Ribosomal protein uS15, an RNA-binding component of the bacterial small subunit, posed a problem of mixed chemistry. Its site combined exposed leucine, valine and isoleucine side chains with many arginines, so a binder had to cover a greasy surface amid charges that are costly to remove from water.

Target sequence: MPYTGSKQEAIETLQNHEFDTGSTEVQIGVLTTRIVHLTEHLREHKHDHHSRRGLLKLVGKRGSLLRYLREKNPDRYSQVVTTLELRR

Starting minibinder, 89 residues: SEEEKAIKEMAEAFMNTDDGLDILETLLDSFDLSDPEDRKQYEWLFKVMLQYYKNLKEEIENAENPSEEDLKELKRLEEMIEKYKKKLQ

Backbone model:
Amino acid sequence: MPYTGSKQEAIETLQNHEFDTGSTEVQIGVLTTRIVHLTEHLREHKHDHHSRRGLLKLVGKRGSLLRYLREKNPDRYSQVVTTLELRR
Amino acid sequence: SEEEKAIKEMAEAFMNTDDGLDILETLLDSFDLSDPEDRKQYEWLFKVMLQYYKNLKEEIENAENPSEEDLKELKRLEEMIEKYKKKLQ
């Protein structure tokens, strides 16, 4: 399920899982949607220092949640990164 | 140190996702060297980007039979490394 969809679609894709893991996965999806939009915004408004700092914070938080999910539930981590097209 | 750990974790945040390169390049293109505080804040981003490109370059250099496409990617990676070093100067 692509992160390029609406925030609601990302949330719905991830909500079908266990409570604690599901909350983390939903946050990763929401952050991915916000990261996509803010990255596109920054391409058009290169000198928007607030958006630049915001984008850094979002990437850092998503990275922390992805690291947490990978440690706690590697199978769900794999599903989330595949669904959001983040797999490397 | 705590600072080194934070840099490594942010490097992993960019390097471990498929969209990380695009995000990082967009951030570095927005960098304003005339703002001393932003310059100080973004020096570590150049370290992250350079490490990202070096890792990709090593993967190609360690391949036994690099394709023509791999060699074009290697040239691109070297150009990107130079681009971001130059922006820092």

Every structure and outcome here was computed, and none was measured. Each round made paired substitutions in the working design, the best binder up to that point, and they were carried forward only if predicted binding improved.

## Round 1: M10Y+T26D

Binder M10, in helix 1, lay against target G60, while T26, in helix 2, packed against target T39, L42 and R43. When M10Y+T26D was assessed, the binder was predicted to fall far short of the starting design. No reliable pose emerged. Tyrosine may have crowded the target helix, or aspartate may have resisted burial.

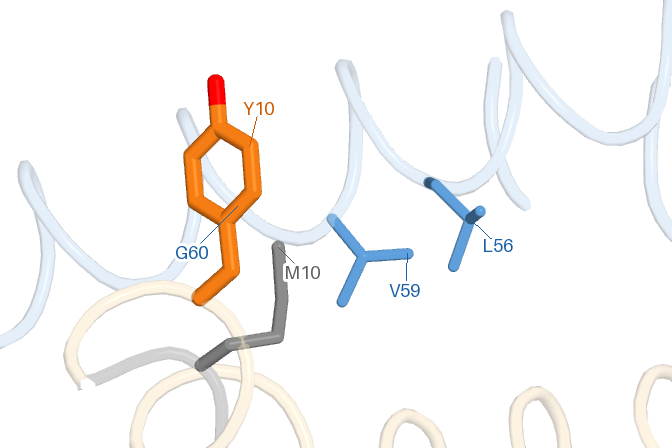
M10Y near target L56, V59 and G60, with the old side chain gray, the new one orange and target residues blue. Only one of the repeated predictions is pictured each time, with dashes for its possible hydrogen bonds; only those that persist from model to model count as bonds in the text.

## Round 2: E12D+F14M

In binder helix 1, E12 grazed target R67 and F14 covered target L56 and V59. The predicted consequence of E12D+F14M was greatly weakened binding. The binder could not be placed with confidence; perhaps flexible methionine replaced a broad, rigid ring poorly.

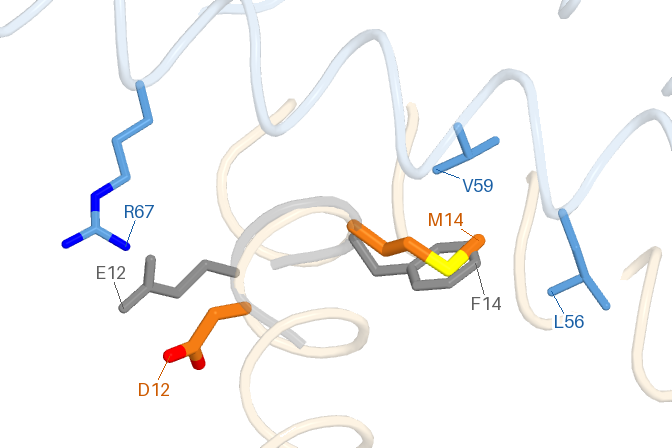
F14M and E12D with target L56, V59 and R67.

## Round 3: N16T+D18S

Binder N16, ending helix 1, only brushed target R70, L86 and R88. Loop residue D18 packed against target L86, and their backbones shared a hydrogen bond. On evaluation, N16T+D18S was predicted to bind far more strongly, and it became the working design.

T16 packed against target L66, while S18 kept the aspartate's contacts and added a hydrogen bond to the backbone of target E85. Threonine's methyl group plausibly suited the leucine, and serine removed a negative charge near a glutamate, but their contributions could not be separated.

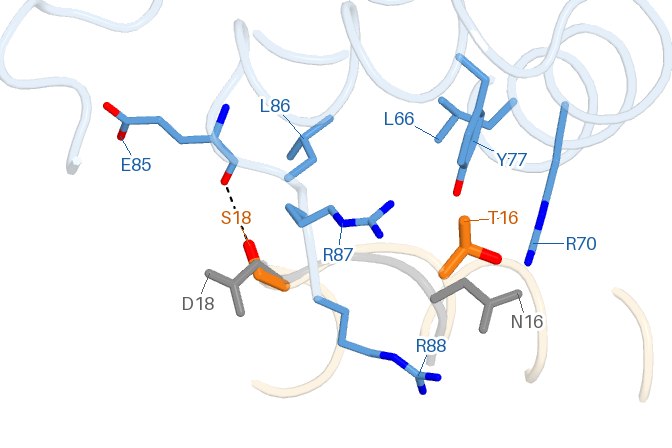
D18S and N16T with target L66, R70, E85, L86 and R88.

## Round 4: A13F+I23V

Binder A13, in helix 1, touched target V59, and I23, in helix 2, met target I35, L55 and V59. In the modelled assessment, A13F+I23V greatly underperformed the working design. F13 additionally reached target R62 and L66, but V23 fell short of target V59, and binder T17 lost its hydrogen bond to target R62. The ring probably displaced its neighbors while valine left a gap.

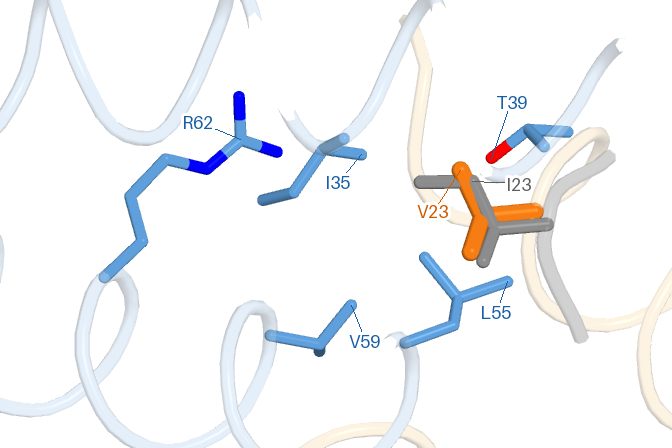
I23V among target I35, L55 and V59.

## Round 5: F31H+Q41T

Binder loop residue F31 skimmed target R52, and Q41, in helix 3, skimmed target R52 and R53. F31H+Q41T resulted in weaker predicted binding. H31 packed against target R52, and T41 grazed target L56. Binder D35 gained a salt bridge to target R52, but packing lost by binder T16, T17 and L27 may have outweighed it.

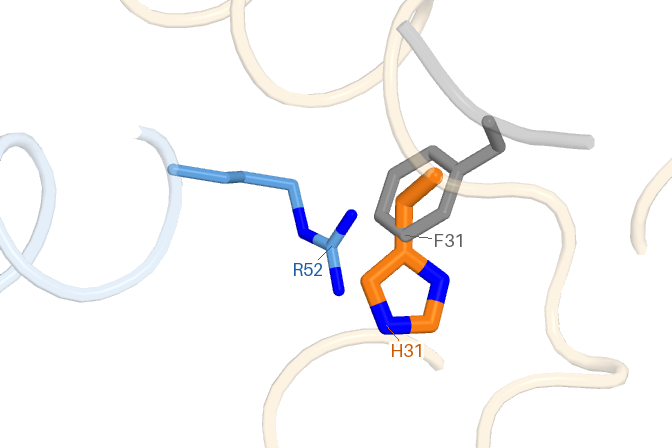
F31H beside target R52.

## Round 6: F31L+Q51A

Binder F31 lightly touched target R52, while Q51, in helix 3, had no lasting contact. Once evaluated, F31L+Q51A was expected to bind much more weakly than the working design. L31 rested on target R52, and binder T16, T17 and S30 lost some packing. These shifts did not clearly explain so large a drop.

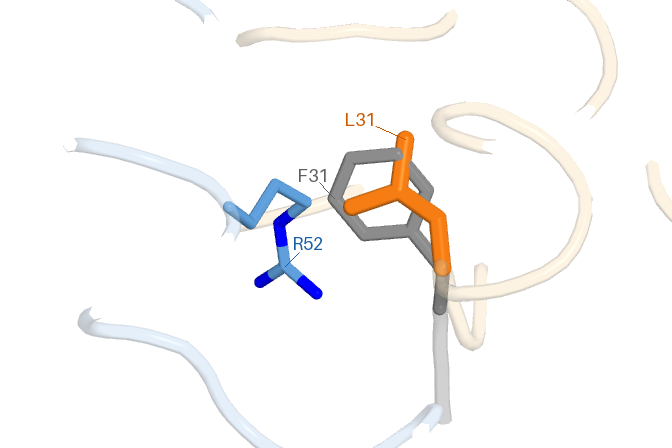
F31L beside target R52.

## Round 7: T17Y+D22W

Binder loop residue T17 hydrogen-bonded to target R62 and packed against it and L86. D22, in helix 2, formed a salt bridge with target R43. Assessment of T17Y+D22W predicted a binder that underperformed the working design. Y17 reached target L66, Y77, V81 and L86, hydrogen-bonding to Y77, and W22 spread across target residues including V36, T39 and R43. The added surface apparently did not repay the lost polar bonds to the arginines.

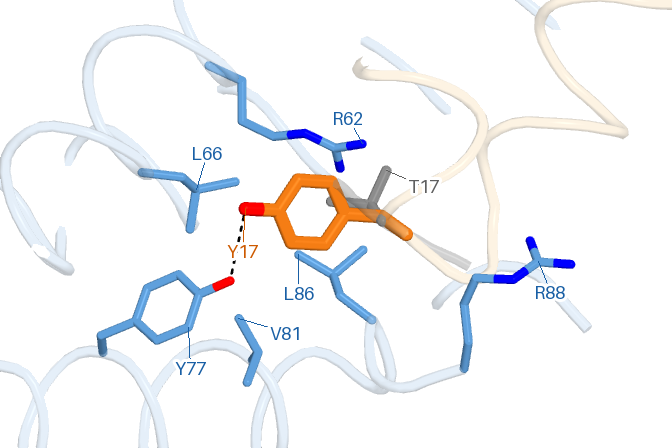
T17Y among target R62, L66, Y77, V81 and L86.

## Round 8: A13W+L27Y

Binder A13 sat against target V59, and L27, in helix 2, nestled among target L42, R52, L55 and L56. The computed consequence of A13W+L27Y was a large loss of binding. W13 met target G60 instead, and Y27 retained only target R52 and L56. Both rings were probably too bulky to seat fully.

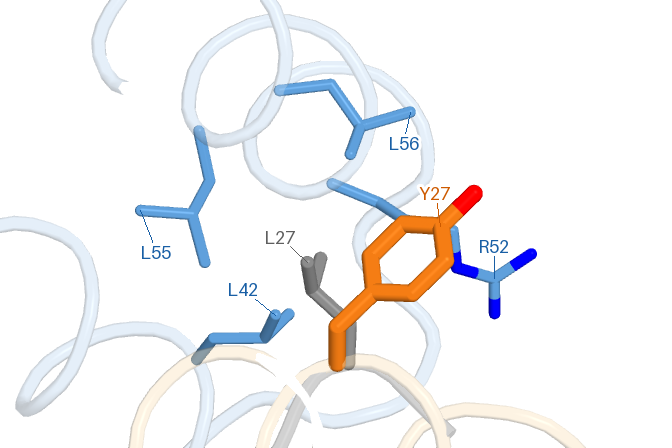
L27Y among target L42, R52, L55 and L56.

## Round 9: Q41E+F46Y

In binder helix 3, Q41 made glancing contact with target R52 and R53, and F46 made no steady contact. Evaluation predicted that Q41E+F46Y bound more strongly, and both substitutions entered the working design.

E41 formed a salt bridge with target R52, Y46 stayed off the interface, and binder S30 gained backbone hydrogen bonding to target H47. Turning an amide into a similarly shaped acid beside arginines offered a plausible explanation, although an indirect effect of Y46 could not be excluded.

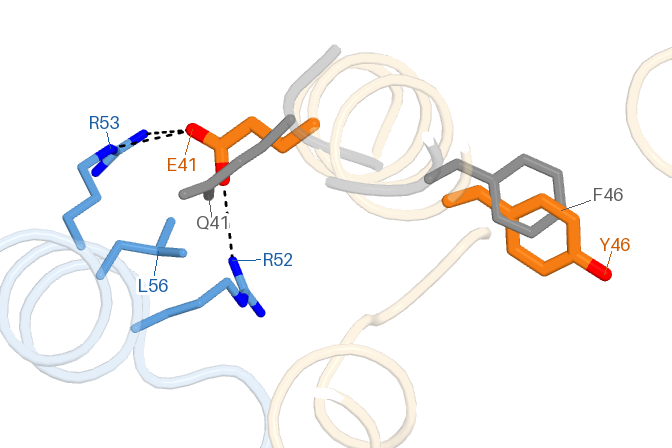
Q41E and F46Y with target R52, R53 and L56.

## Round 10: D19S+D32E

Binder D19, in helix 2, formed a salt bridge with target R62, and loop residue D32 met target H47 through packing and a backbone hydrogen bond. When assessed, D19S+D32E was predicted to trail the working design by a wide margin. Its pose was uncertain. Serine could not preserve the charge pair, and the longer glutamate may have disturbed the loop.

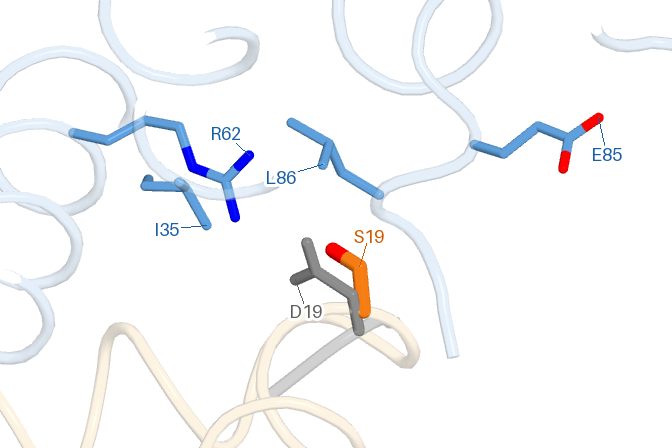
D19S near target I35, R62, E85 and L86.

## Round 11: T16V+S30E

Binder T16 rested on target L66, while S30, in helix 2, touched target L42 and hydrogen-bonded to target H47 and R52. T16V+S30E led to sharply weakened predicted binding. No dependable complex was obtained. Valine kept threonine's shape without its hydroxyl, and glutamate may have overfilled serine's space; either could have been responsible.

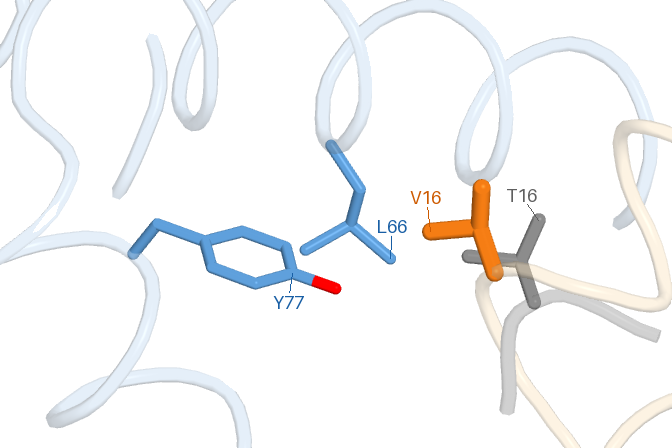
T16V near target L66 and Y77.

## Round 12: D22E+F31A

Binder D22 paired with target R43, and F31 now packed against target R52. On evaluation, D22E+F31A was predicted to bind more weakly than the working design. Both new residues kept those contacts, so the cause was not obvious. Alanine offered less surface, and packing lost at binder M15, T16 and T17 suggested a shifted fit.

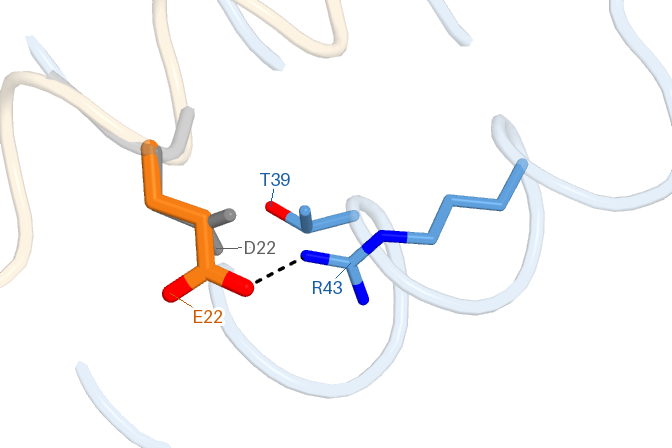
D22E near target T39 and R43.

## Round 13: D19W+D29W

In binder helix 2, D19 held its salt bridge to target R62, and D29 brushed target K46. Assessed by computation, D19W+D29W performed far below the working design. No trustworthy pose was found. As with D19S, losing the acid was a likely cause, here confounded by the bulk of the tryptophans.

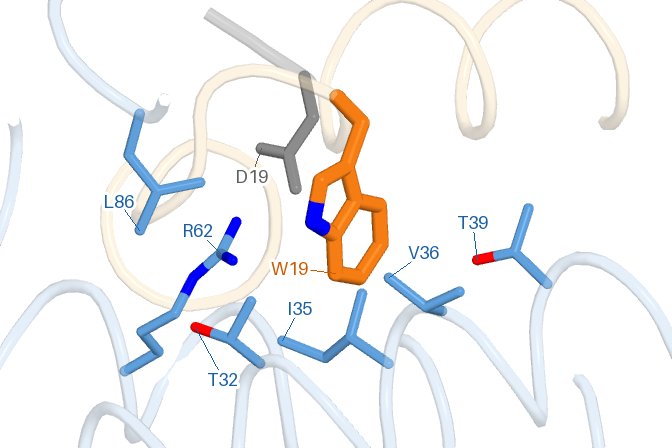
D19W, laid onto the earlier design's pose, near target I35, R62 and L86.

## Round 14: M10F+F31A

At this stage binder M10 only grazed target L56 and G60, while F31 lay against target R52. The predicted consequence of M10F+F31A was much weaker binding. F10 packed against target L56 and A31 still met target R52, but binder M15, T16 and T17 lost packing as in round 12. The repetition cast suspicion on F31A without isolating it.

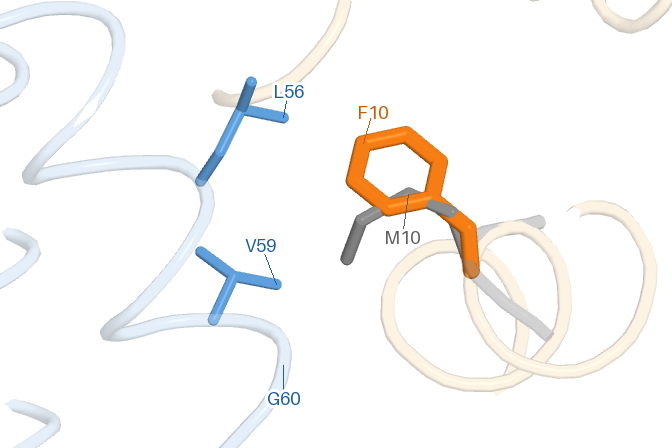
M10F near target L56, V59 and G60.

## Round 15: F14L+E41R

Binder F14 spanned target L56 and V59, and E41 paired with target R52. Evaluation of F14L+E41R predicted far weaker binding than that of the working design. L14 reached only target V59, and R41 found no stable partner. Reduced hydrophobic coverage and repulsion between arginines probably both contributed.

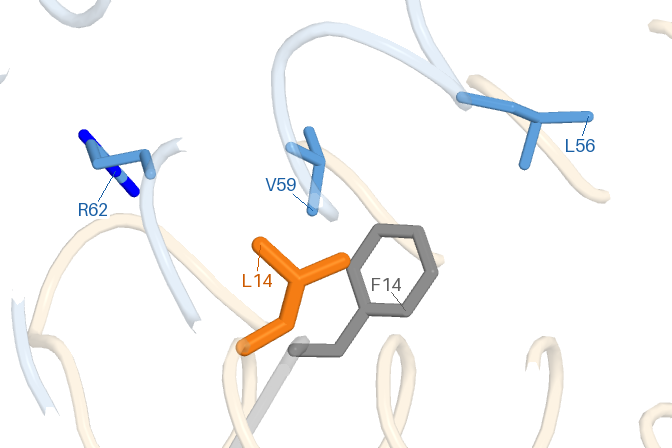
F14L near target L56, V59 and R62.

## Round 16: F31Y+Y46F

Binder F31 rested on target R52, and Y46, here returned to its original phenylalanine, had no persistent contact. When F31Y+Y46F was assessed, the binder was predicted to outperform the working design, and replaced it.

Y31 still packed against target R52, and F46 remained off the interface. Binder D70 and E73, in helix 4, gained salt bridges to target R88, while binder D22 lost its bridge to target R43. Tyrosine's ring may have suited the arginine, but local contacts did not reveal which substitution helped.

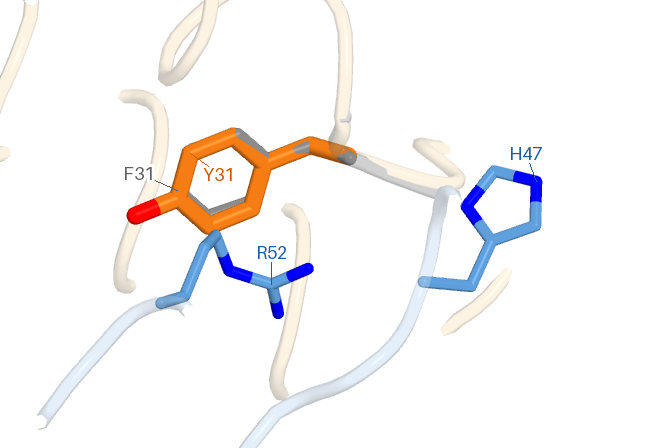
F31Y near target H47 and R52.

## Round 17: F14L+D70K

Binder F14 covered target L56 and V59, and D70 paired with target R88. F14L+D70K resulted in weakened predicted binding. L14 again lost target L56, and K70 made no lasting contact. A smaller hydrophobic side chain and a reversed charge were both plausible causes.

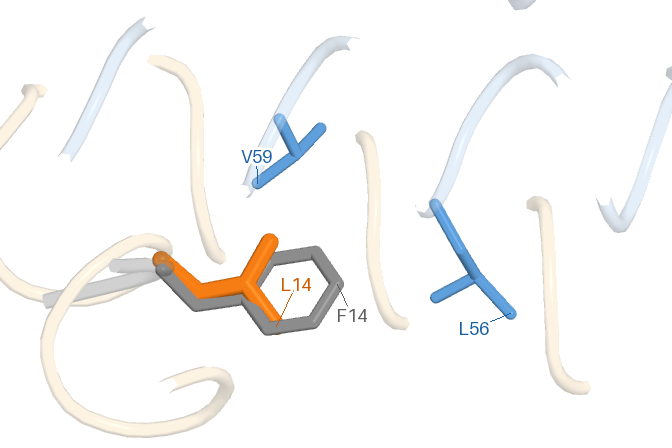
F14L beside target L56 and V59.

## Round 18: S18G+L27I

Binder S18 hydrogen-bonded to the backbone of target E85 and L86 and packed against the latter, while L27 touched target R52, L55 and L56. Once evaluated, S18G+L27I was expected to bind far more weakly than the working design. G18 kept only the bond between backbones. I27 retained leucine's partners, but nearby binder S30 lost its bonds to target H47. The missing hydroxyl, a looser loop or isoleucine's different branching could each have mattered.

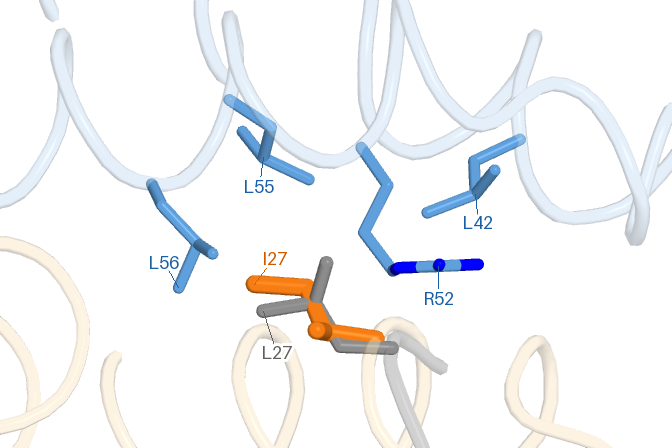
L27I among target L42, R52, L55 and L56.

## Round 19: A13E+T16G

Binder A13 touched target V59, and T16 touched target L66. Assessment of A13E+T16G predicted performance far below the working design. E13 met target G63 and formed a salt bridge with target R67, while G16 merely brushed target L86 and R88. Binder M10 also lost target L56 and V59, suggesting that a charge pair had come at the expense of more valuable packing.

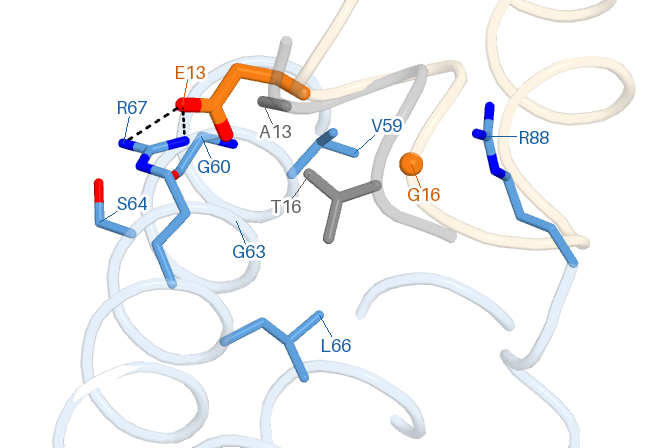
A13E and T16G with target V59, G63, L66, R67 and R88.

## What the target wanted

The best design overall came from round 16. It carried N16T+D18S+F31Y+Q41E and was predicted to bind far better than the start.

Final sequence: SEEEKAIKEMAEAFMTTSDGLDILETLLDSYDLSDPEDRKEYEWLFKVMLQYYKNLKEEIENAENPSEEDLKELKRLEEMIEKYKKKLQ

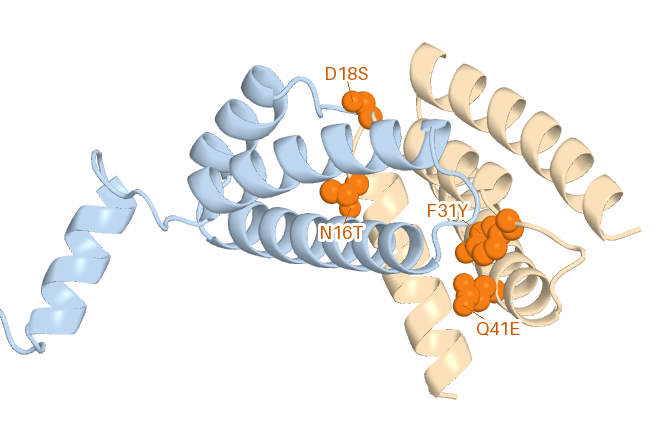
The final complex, with the target pale blue, the binder pale orange and side chains that differ from the start as orange spheres.

The predictions favored a closely fitted hydrophobic center, with binder M10, A13, F14, I23 and L27 covering target I35, L55, L56 and V59. This meant a small residue at binder position 13, an aromatic ring at 14 and the original nonaromatic side chains at 10, 23 and 27. Around that center they favored small hydroxyl-bearing residues: T16, T17 and S18 against target R62, L66, E85 and L86, and T26 and S30 against target L42, R43, H47 and R52.

The target's arginines were best met largely by acids: binder D19 at target R62, D38 and E41 around target R52 and R53, and E59, D70 and E73 at target R88. Beside target R52, binder position 31 fared best as tyrosine or phenylalanine.

Because substitutions came in pairs, these preferences remained inferences. The predictions argued against forcing large rings into snug positions, trimming binder positions 16 and 18 to glycine, and removing or reversing charges that faced arginines. A new contact often failed to compensate for disturbing established ones.